# Fitting a nanobody to a bacterial COQ10 START domain

This site poses a problem of mixed chemistry. Aliphatic and aromatic side chains from helices, strands and loops form a greasy surface with lysines alongside, so a binder has to cover hydrocarbon while accommodating charge and polar groups. The target is a bacterial Coenzyme Q-binding protein COQ10 START domain-containing protein, and the binder is a 118-residue nanobody. All structures and outcomes here come from computation, with nothing measured by experiment.

Target sequence: MNNVMQYKQSVEVIKTIETSTDKVWDIISEPGHLELVHPFAKSHTVTTWPGPESKDILVYLSGLRYEREFLSWEEGKGYSLKIGGKNSKKSKVIWKISPDGDNASLSITIYPHFLANTPKLISLLPYKFLINPKLKSYLNSVLSGINYYAVEQKPVPKNHFGNHKWFS

Starting nanobody: QVQLQESGGGLVQAGGSLRLSCAASGTTVSINIMGWYRQAPGKEREFVATIDDDGRTVYADSVKGRFTISRDNAKNTVYLQMNSLKPEDTAVYYCAVPLSGLSLELYWGQGTQVTVSS

Backbone model:
Amino acid sequence: MNNVMQYKQSVEVIKTIETSTDKVWDIISEPGHLELVHPFAKSHTVTTWPGPESKDILVYLSGLRYEREFLSWEEGKGYSLKIGGKNSKKSKVIWKISPDGDNASLSITIYPHFLANTPKLISLLPYKFLINPKLKSYLNSVLSGINYYAVEQKPVPKNHFGNHKWFS
Amino acid sequence: QVQLQESGGGLVQAGGSLRLSCAASGTTVSINIMGWYRQAPGKEREFVATIDDDGRTVYADSVKGRFTISRDNAKNTVYLQMNSLKPEDTAVYYCAVPLSGLSLELYWGQGTQVTVSS
């Protein structure tokens, strides 16, 4: 299963972060940064950090507990990882930093697990129309938290950009 | 572990009605979308209807106007009211829920048989 899983569908959001690419990298490579930048994170505990072998635990305000297992780590540019519950199938996530003038563009792309290895279009359509906006709302809030932290240099208040039914 | 229990299937004459129920239980269940699928013998499982936590619904064209999906969030239960049943509605009906969060793992019930006779 794990070795044959293909992630064919994705949701991506992109936001300009009002600081340099180097500073964005400093933020997202700092151990425990999700407690500071993630508006839905209750706790963020690294178990192995930094680098391509990184692992951590993210607990949401809702009590949902996810484990992250990193797949790649490109210093200064981004990383990819799998995220999900313990002993559960995991979704893939890619974080990528690009220049945007004197600022940075940060994208987060998620490949939801339930869309992997599910090629039938009819079976996917209702979930995509119902799920996609909720995933985009989540990712936009995370990116907004990173911008808030970069600009205000203060931890983002929890639920600062609104509640999320899955994570709050 | 989440558990899904369907009920309400059975044998019914064409033109009749049945109401299916699916109760979700488990230690902690965050349910954003609940849905019904069906599988006739020798065919692939197909979508019937879904409902999200805001009450938005989507129906397959073959059941639109005849079937109504609803939910009781307090009971974590989804219902499928099936009216004007046809022999081609004969299938095993499965409840399906994706758990909330980024994994969105899909859980299936055991299924309940619906048989529509002429």

Numbering runs sequentially along each chain, without an antibody scheme. In the starting model, the binder's CDR3 lays L102 and L104 against hydrophobic target residues, while its CDR2 aspartates pair with target lysines. Every swap is in the binder, and each mutant is compared with the parent, the best design so far.

## 1. L106Q

Compared with the parent, the binder carrying L106Q shows no real change in predicted affinity. L106, in CDR3, only grazes target Y127, and the glutamine finds no lasting partner. There is apparently little hydrophobic contact to lose here. The parent stays.

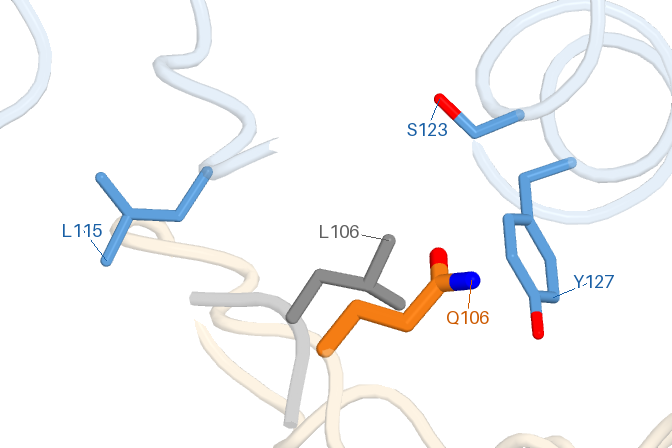
L106Q near target L115, S123 and Y127, with the old side chain in gray, the new one in orange and target residues in blue. Only one of the repeated predictions is pictured each time, with dashes for its possible hydrogen bonds; the text counts only contacts that most of the models share.

## 2. I33T+L104G

The I33T+L104G mutant brings no predicted gain or loss and is set aside. In CDR1, threonine keeps contact with target L130 but gives up Y127 and I131. In CDR3, glycine only skims the target's P112, F114 and I131, which the leucine covered. The pose shifts, and binder S103 gains a backbone hydrogen bond to target H113, so rearrangement may offset the lost packing.

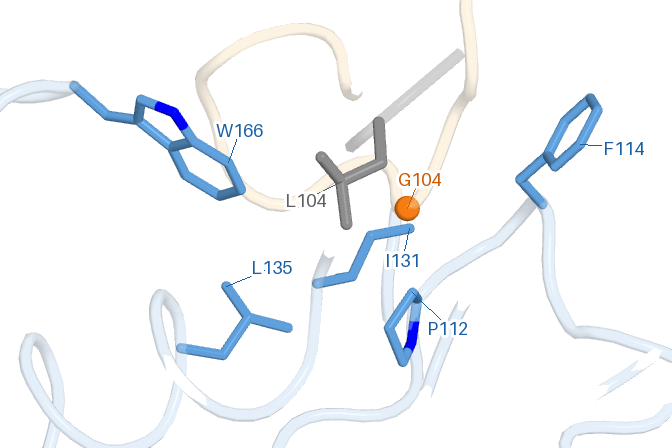
L104G beside target P112, F114, I131, L135 and W166.

## 3. G101D+L104G

With G101D+L104G applied, binding is presumably reduced. No reliable pose emerges, so there are no new contacts to read. In the parent, CDR3's G101 sits lightly against target L64, Y66, W166 and F167, poor company for a carboxylate. That makes the aspartate a suspect, although the loss of binder L104 may contribute.

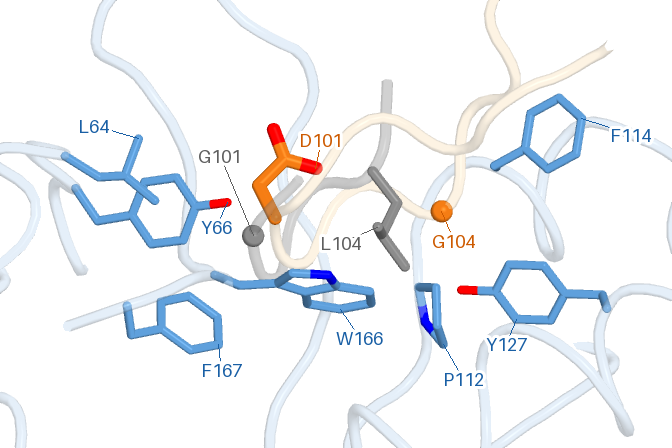
G101D+L104G among target L64, Y66, P112, F114, W166 and F167.

## 4. P98L+L104F

The binder with P98L+L104F is predicted to outbind the parent and takes its place. At CDR3 position 98, leucine trades the proline's contact with target Y127 for F114 and I131. F104 keeps the old leucine's partners, target P112, F114 and I131, and reaches L135 and W166 as well. Fuller coverage of this hydrophobic patch is a plausible reason, but the credit belongs to the pair.

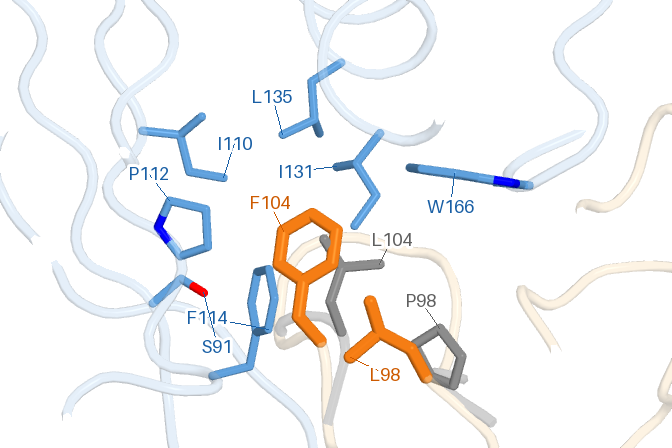
P98L+L104F with target P112, F114, I131, L135 and W166.

## 5. G101Y

For the G101Y mutant, the modelled interface binds far worse, and the swap is dropped. The tyrosine rests against target L64 and W166, where glycine made only glancing contact, yet the extra contact does not pay. I infer that the loop needs either glycine's small size or its backbone freedom.

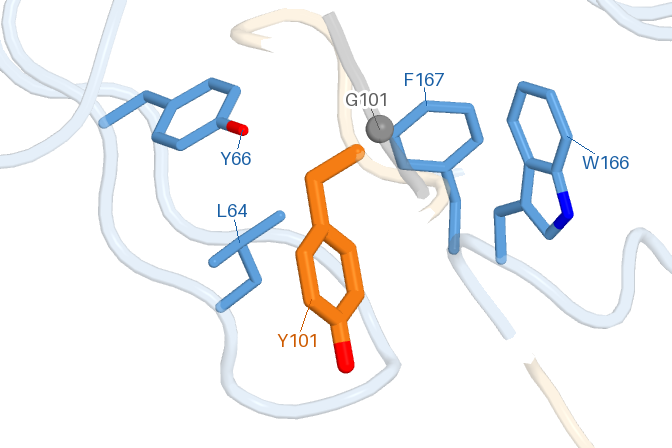
G101Y among target L64, Y66, W166 and F167.

## 6. L102P

In the L102P mutant, the predicted interaction is greatly weakened, and the parent stands. Binder L102 nestles among target Y66, I83, I110, Y138 and F167, while its backbone hydrogen-bonds to Y66 and S91. The mutant yields no trustworthy pose. Proline has a shorter reach, lacks an amide hydrogen and restricts the backbone, so it could spoil both kinds of contact.

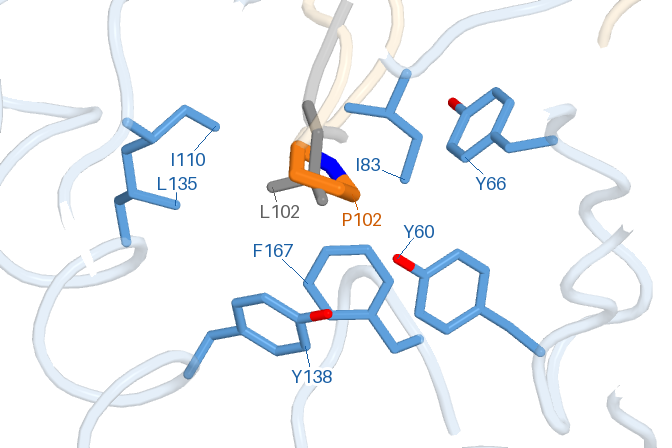
L102P with target Y66, I83, I110, Y138 and F167.

## 7. D53L+F104E

Against the parent, the binder carrying D53L+F104E shows a large loss of predicted affinity and is discarded. In CDR2, L53 still touches target K134 and K165 but cannot form the aspartate's salt bridge to K134. E104 abandons the phenylalanine's entire hydrophobic patch for a hydrogen bond to target Y127. Leaving that patch bare looks costly, though the swaps are not separated here.

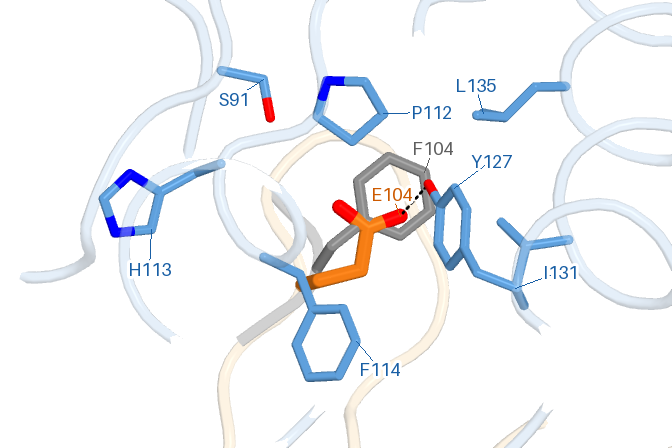
F104E near target P112, F114, Y127, I131 and L135.

## 8. I33M+L102I

The I33M+L102I mutant is computed to bind about as well as the parent, which stays. M33 covers target L130 and I131 just as isoleucine did. I102 retains the backbone hydrogen bonds and most of the leucine's packing, losing target F167, while binder S100 and S103 pick up hydrogen bonds. Both positions seem to accept a similar hydrophobic residue.

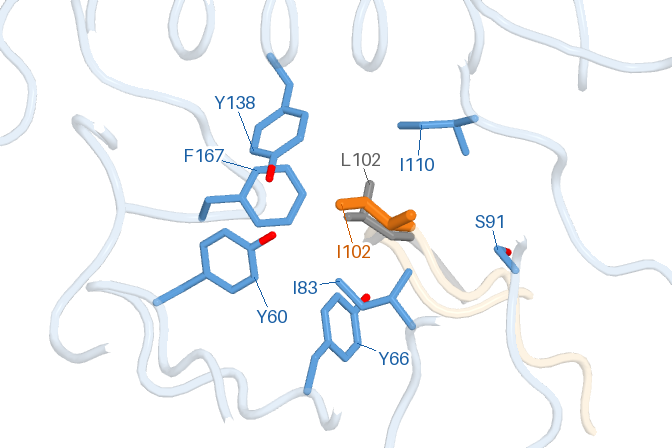
L102I with target Y66, I83, S91, I110, Y138 and F167.

## 9. T28I

With T28I applied, binding is presumably enhanced, and this mutant becomes the parent. Neither threonine nor isoleucine at this CDR1 position makes sustained contact with the target. Nearby, binder V29 now meets target L64, and binder N32 lies against target W166 and hydrogen-bonds to it, while L98 and F104 in CDR3 shed some packing. The swap may reseat CDR1, but its own contacts do not explain the gain.

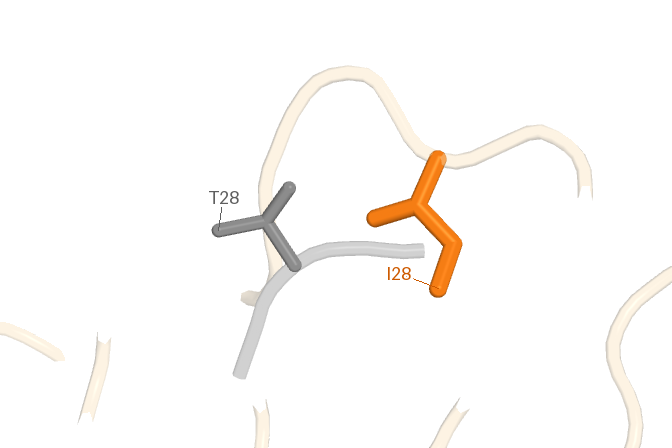
T28I, with the old binder laid onto the new pose and no target residue close enough to be drawn.

## 10. D53I

The binder with D53I roughly matches the parent in predicted affinity and is not kept. Isoleucine stays against target K165 but loses the backbone hydrogen bond to it and the salt bridge to K134. Binder D52 and D54 also pair with K134, which may make this charge dispensable. In hindsight, F104E looks the likelier cause of the loss in mutant 7.

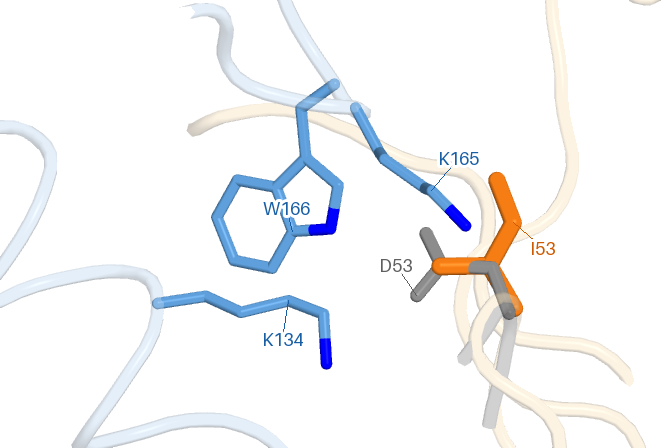
D53I beside target K134, K165 and W166.

## 11. G101E

For the G101E mutant, the interface is expected to bind far worse, so glycine stays. The glutamate presses against target L64 and Y66 with no salt bridge to compensate its charge, and binder S103 loses its packing against Y66. Since uncharged tyrosine also fares badly, the trouble is probably having a side chain here at all.

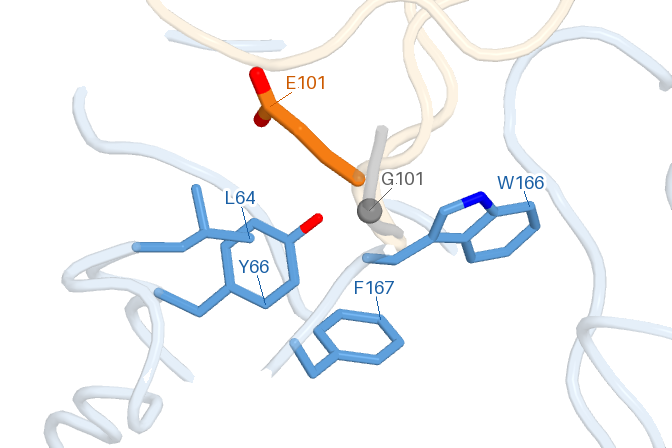
G101E among target L64, Y66, W166 and F167.

## 12. G101N+L102N

In the G101N+L102N mutant, the modelled interaction is weakened, and neither swap is kept. N101 only brushes target L64. N102 leaves the leucine's hydrophobic pocket and hydrogen-bonds to target S88 and the backbone of K86, and the pose shifts. These polar contacts seem a poor exchange for a buried leucine, although losing the glycine could also matter.

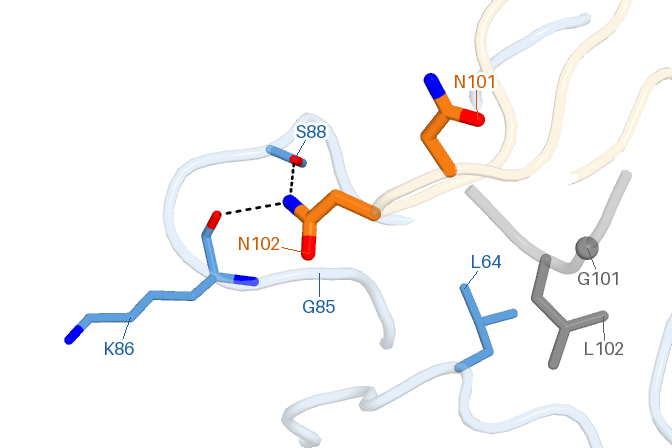
G101N+L102N near target L64, G85, K86 and S88, with the old binder laid onto the new pose.

## 13. L98I

Relative to the parent, the binder carrying L98I shows a loss of predicted affinity, so leucine stays. The side chain changes partners from target I131 to L125, and binder S103 slips off target Y66. Both isomers are hydrophobic, which points to shape: branching next to the backbone may seat CDR3 less well.

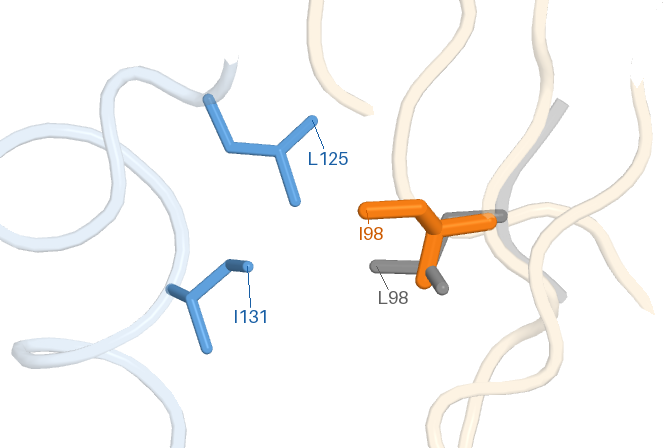
L98I with target L125 and I131.

## 14. L98I+F104Y

The L98I+F104Y mutant is predicted to bind worse and is dropped. I98 again moves from target I131 to L125. Y104 keeps the ring's contacts with target P112, F114 and L135 and adds I131, but the backbone hydrogen bond to H113 goes. Since L98I alone is already unfavorable, we can say only that tyrosine does not rescue it.

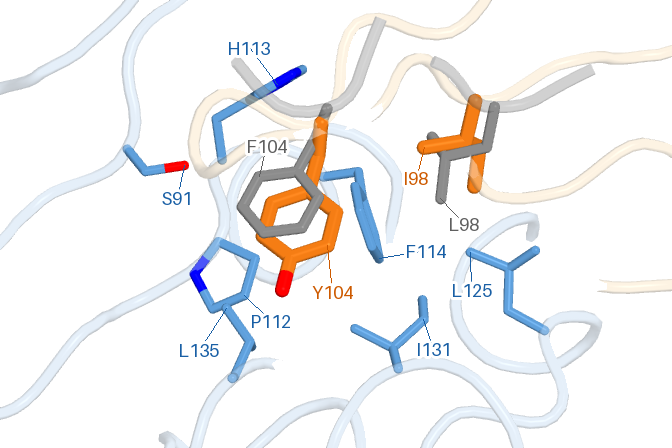
L98I+F104Y with target P112, H113, F114, L125, I131 and L135.

## 15. L102R+S103L

With L102R+S103L applied, binding is presumably much reduced, and the parent is retained. R102 forfeits the leucine's pocket and backbone hydrogen bonds, merely grazing target L64. Next along CDR3, L103 loses the serine's backbone hydrogen bonds to target Y66 and H113 and only skims L64 and Y66. A long, charged side chain is ill suited to that pocket, though either swap could dislodge the loop.

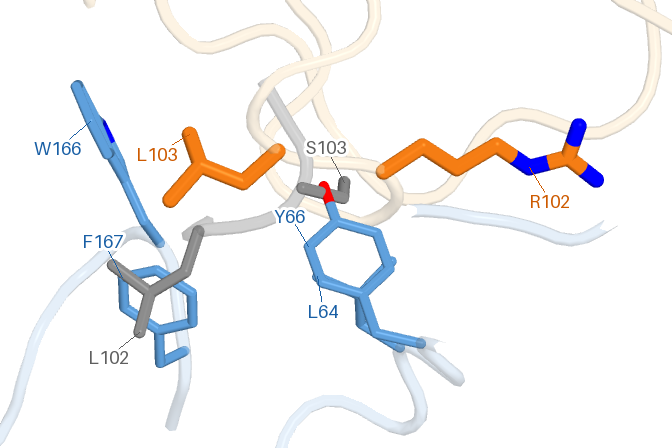
L102R+S103L near target L64, Y66, W166 and F167, with the old binder laid onto the new pose.

## 16. D54N+G101S

The binder with D54N+G101S falls far below the parent in predicted affinity and is not kept. In CDR2, N54 replaces salt bridges to target K134 and K165 with a hydrogen bond to K165. S101 settles against target Y66, while binder S103 loses its packing there, as it does with G101E. Even serine may be too much at 101, but the lost charge could also be responsible.

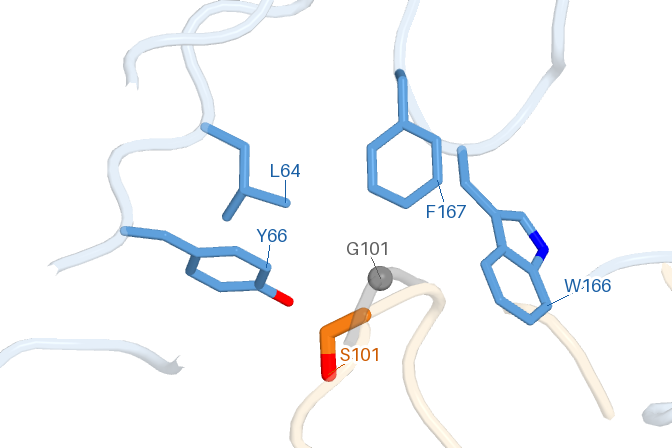
G101S among target L64, Y66, W166 and F167.

## What this target wants

The best design is mutant 9, carrying T28I+P98L+L104F. It is predicted to bind far better than the starting nanobody, with moderate confidence in the modelled interface.

Final nanobody: QVQLQESGGGLVQAGGSLRLSCAASGTIVSINIMGWYRQAPGKEREFVATIDDDGRTVYADSVKGRFTISRDNAKNTVYLQMNSLKPEDTAVYYCAVLLSGLSFELYWGQGTQVTVSS

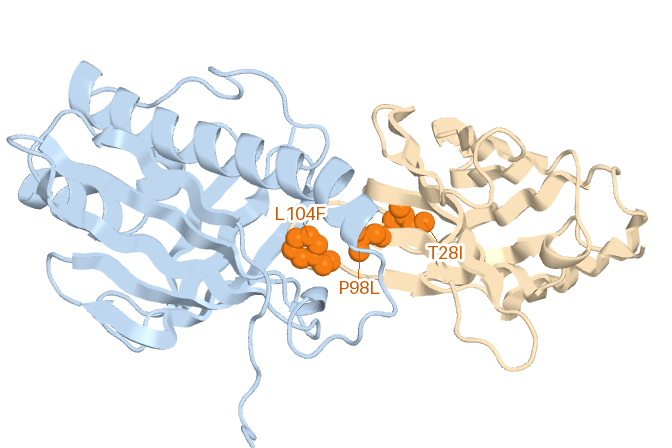
The final complex, with the target in pale blue, the binder in pale orange and side chains that differ from the start as orange spheres.

The predictions favor a hydrophobic CDR3 held by backbone hydrogen bonds to target Y66, S91 and H113. Binder position 102 suits leucine, or perhaps isoleucine, in the pocket of target Y66, I83, I110, Y138 and F167. The favored pairing at 98 and 104 is leucine against target I131 and phenylalanine against P112, F114 and L135. Position 101 should stay glycine, since every mutant that replaces it is predicted to bind worse.

Outside CDR3, the models favor isoleucine at binder position 28, apparently through an indirect effect on CDR1. They also support keeping acidic CDR2 residues facing target K134 and K165, although binder D53 is replaceable and the value of D54 is not isolated.

The predictions argue against proline at binder position 102 and isoleucine at 98. With less certainty, because those swaps come in pairs, they also argue against asparagine or arginine at 102 and glutamate at 104.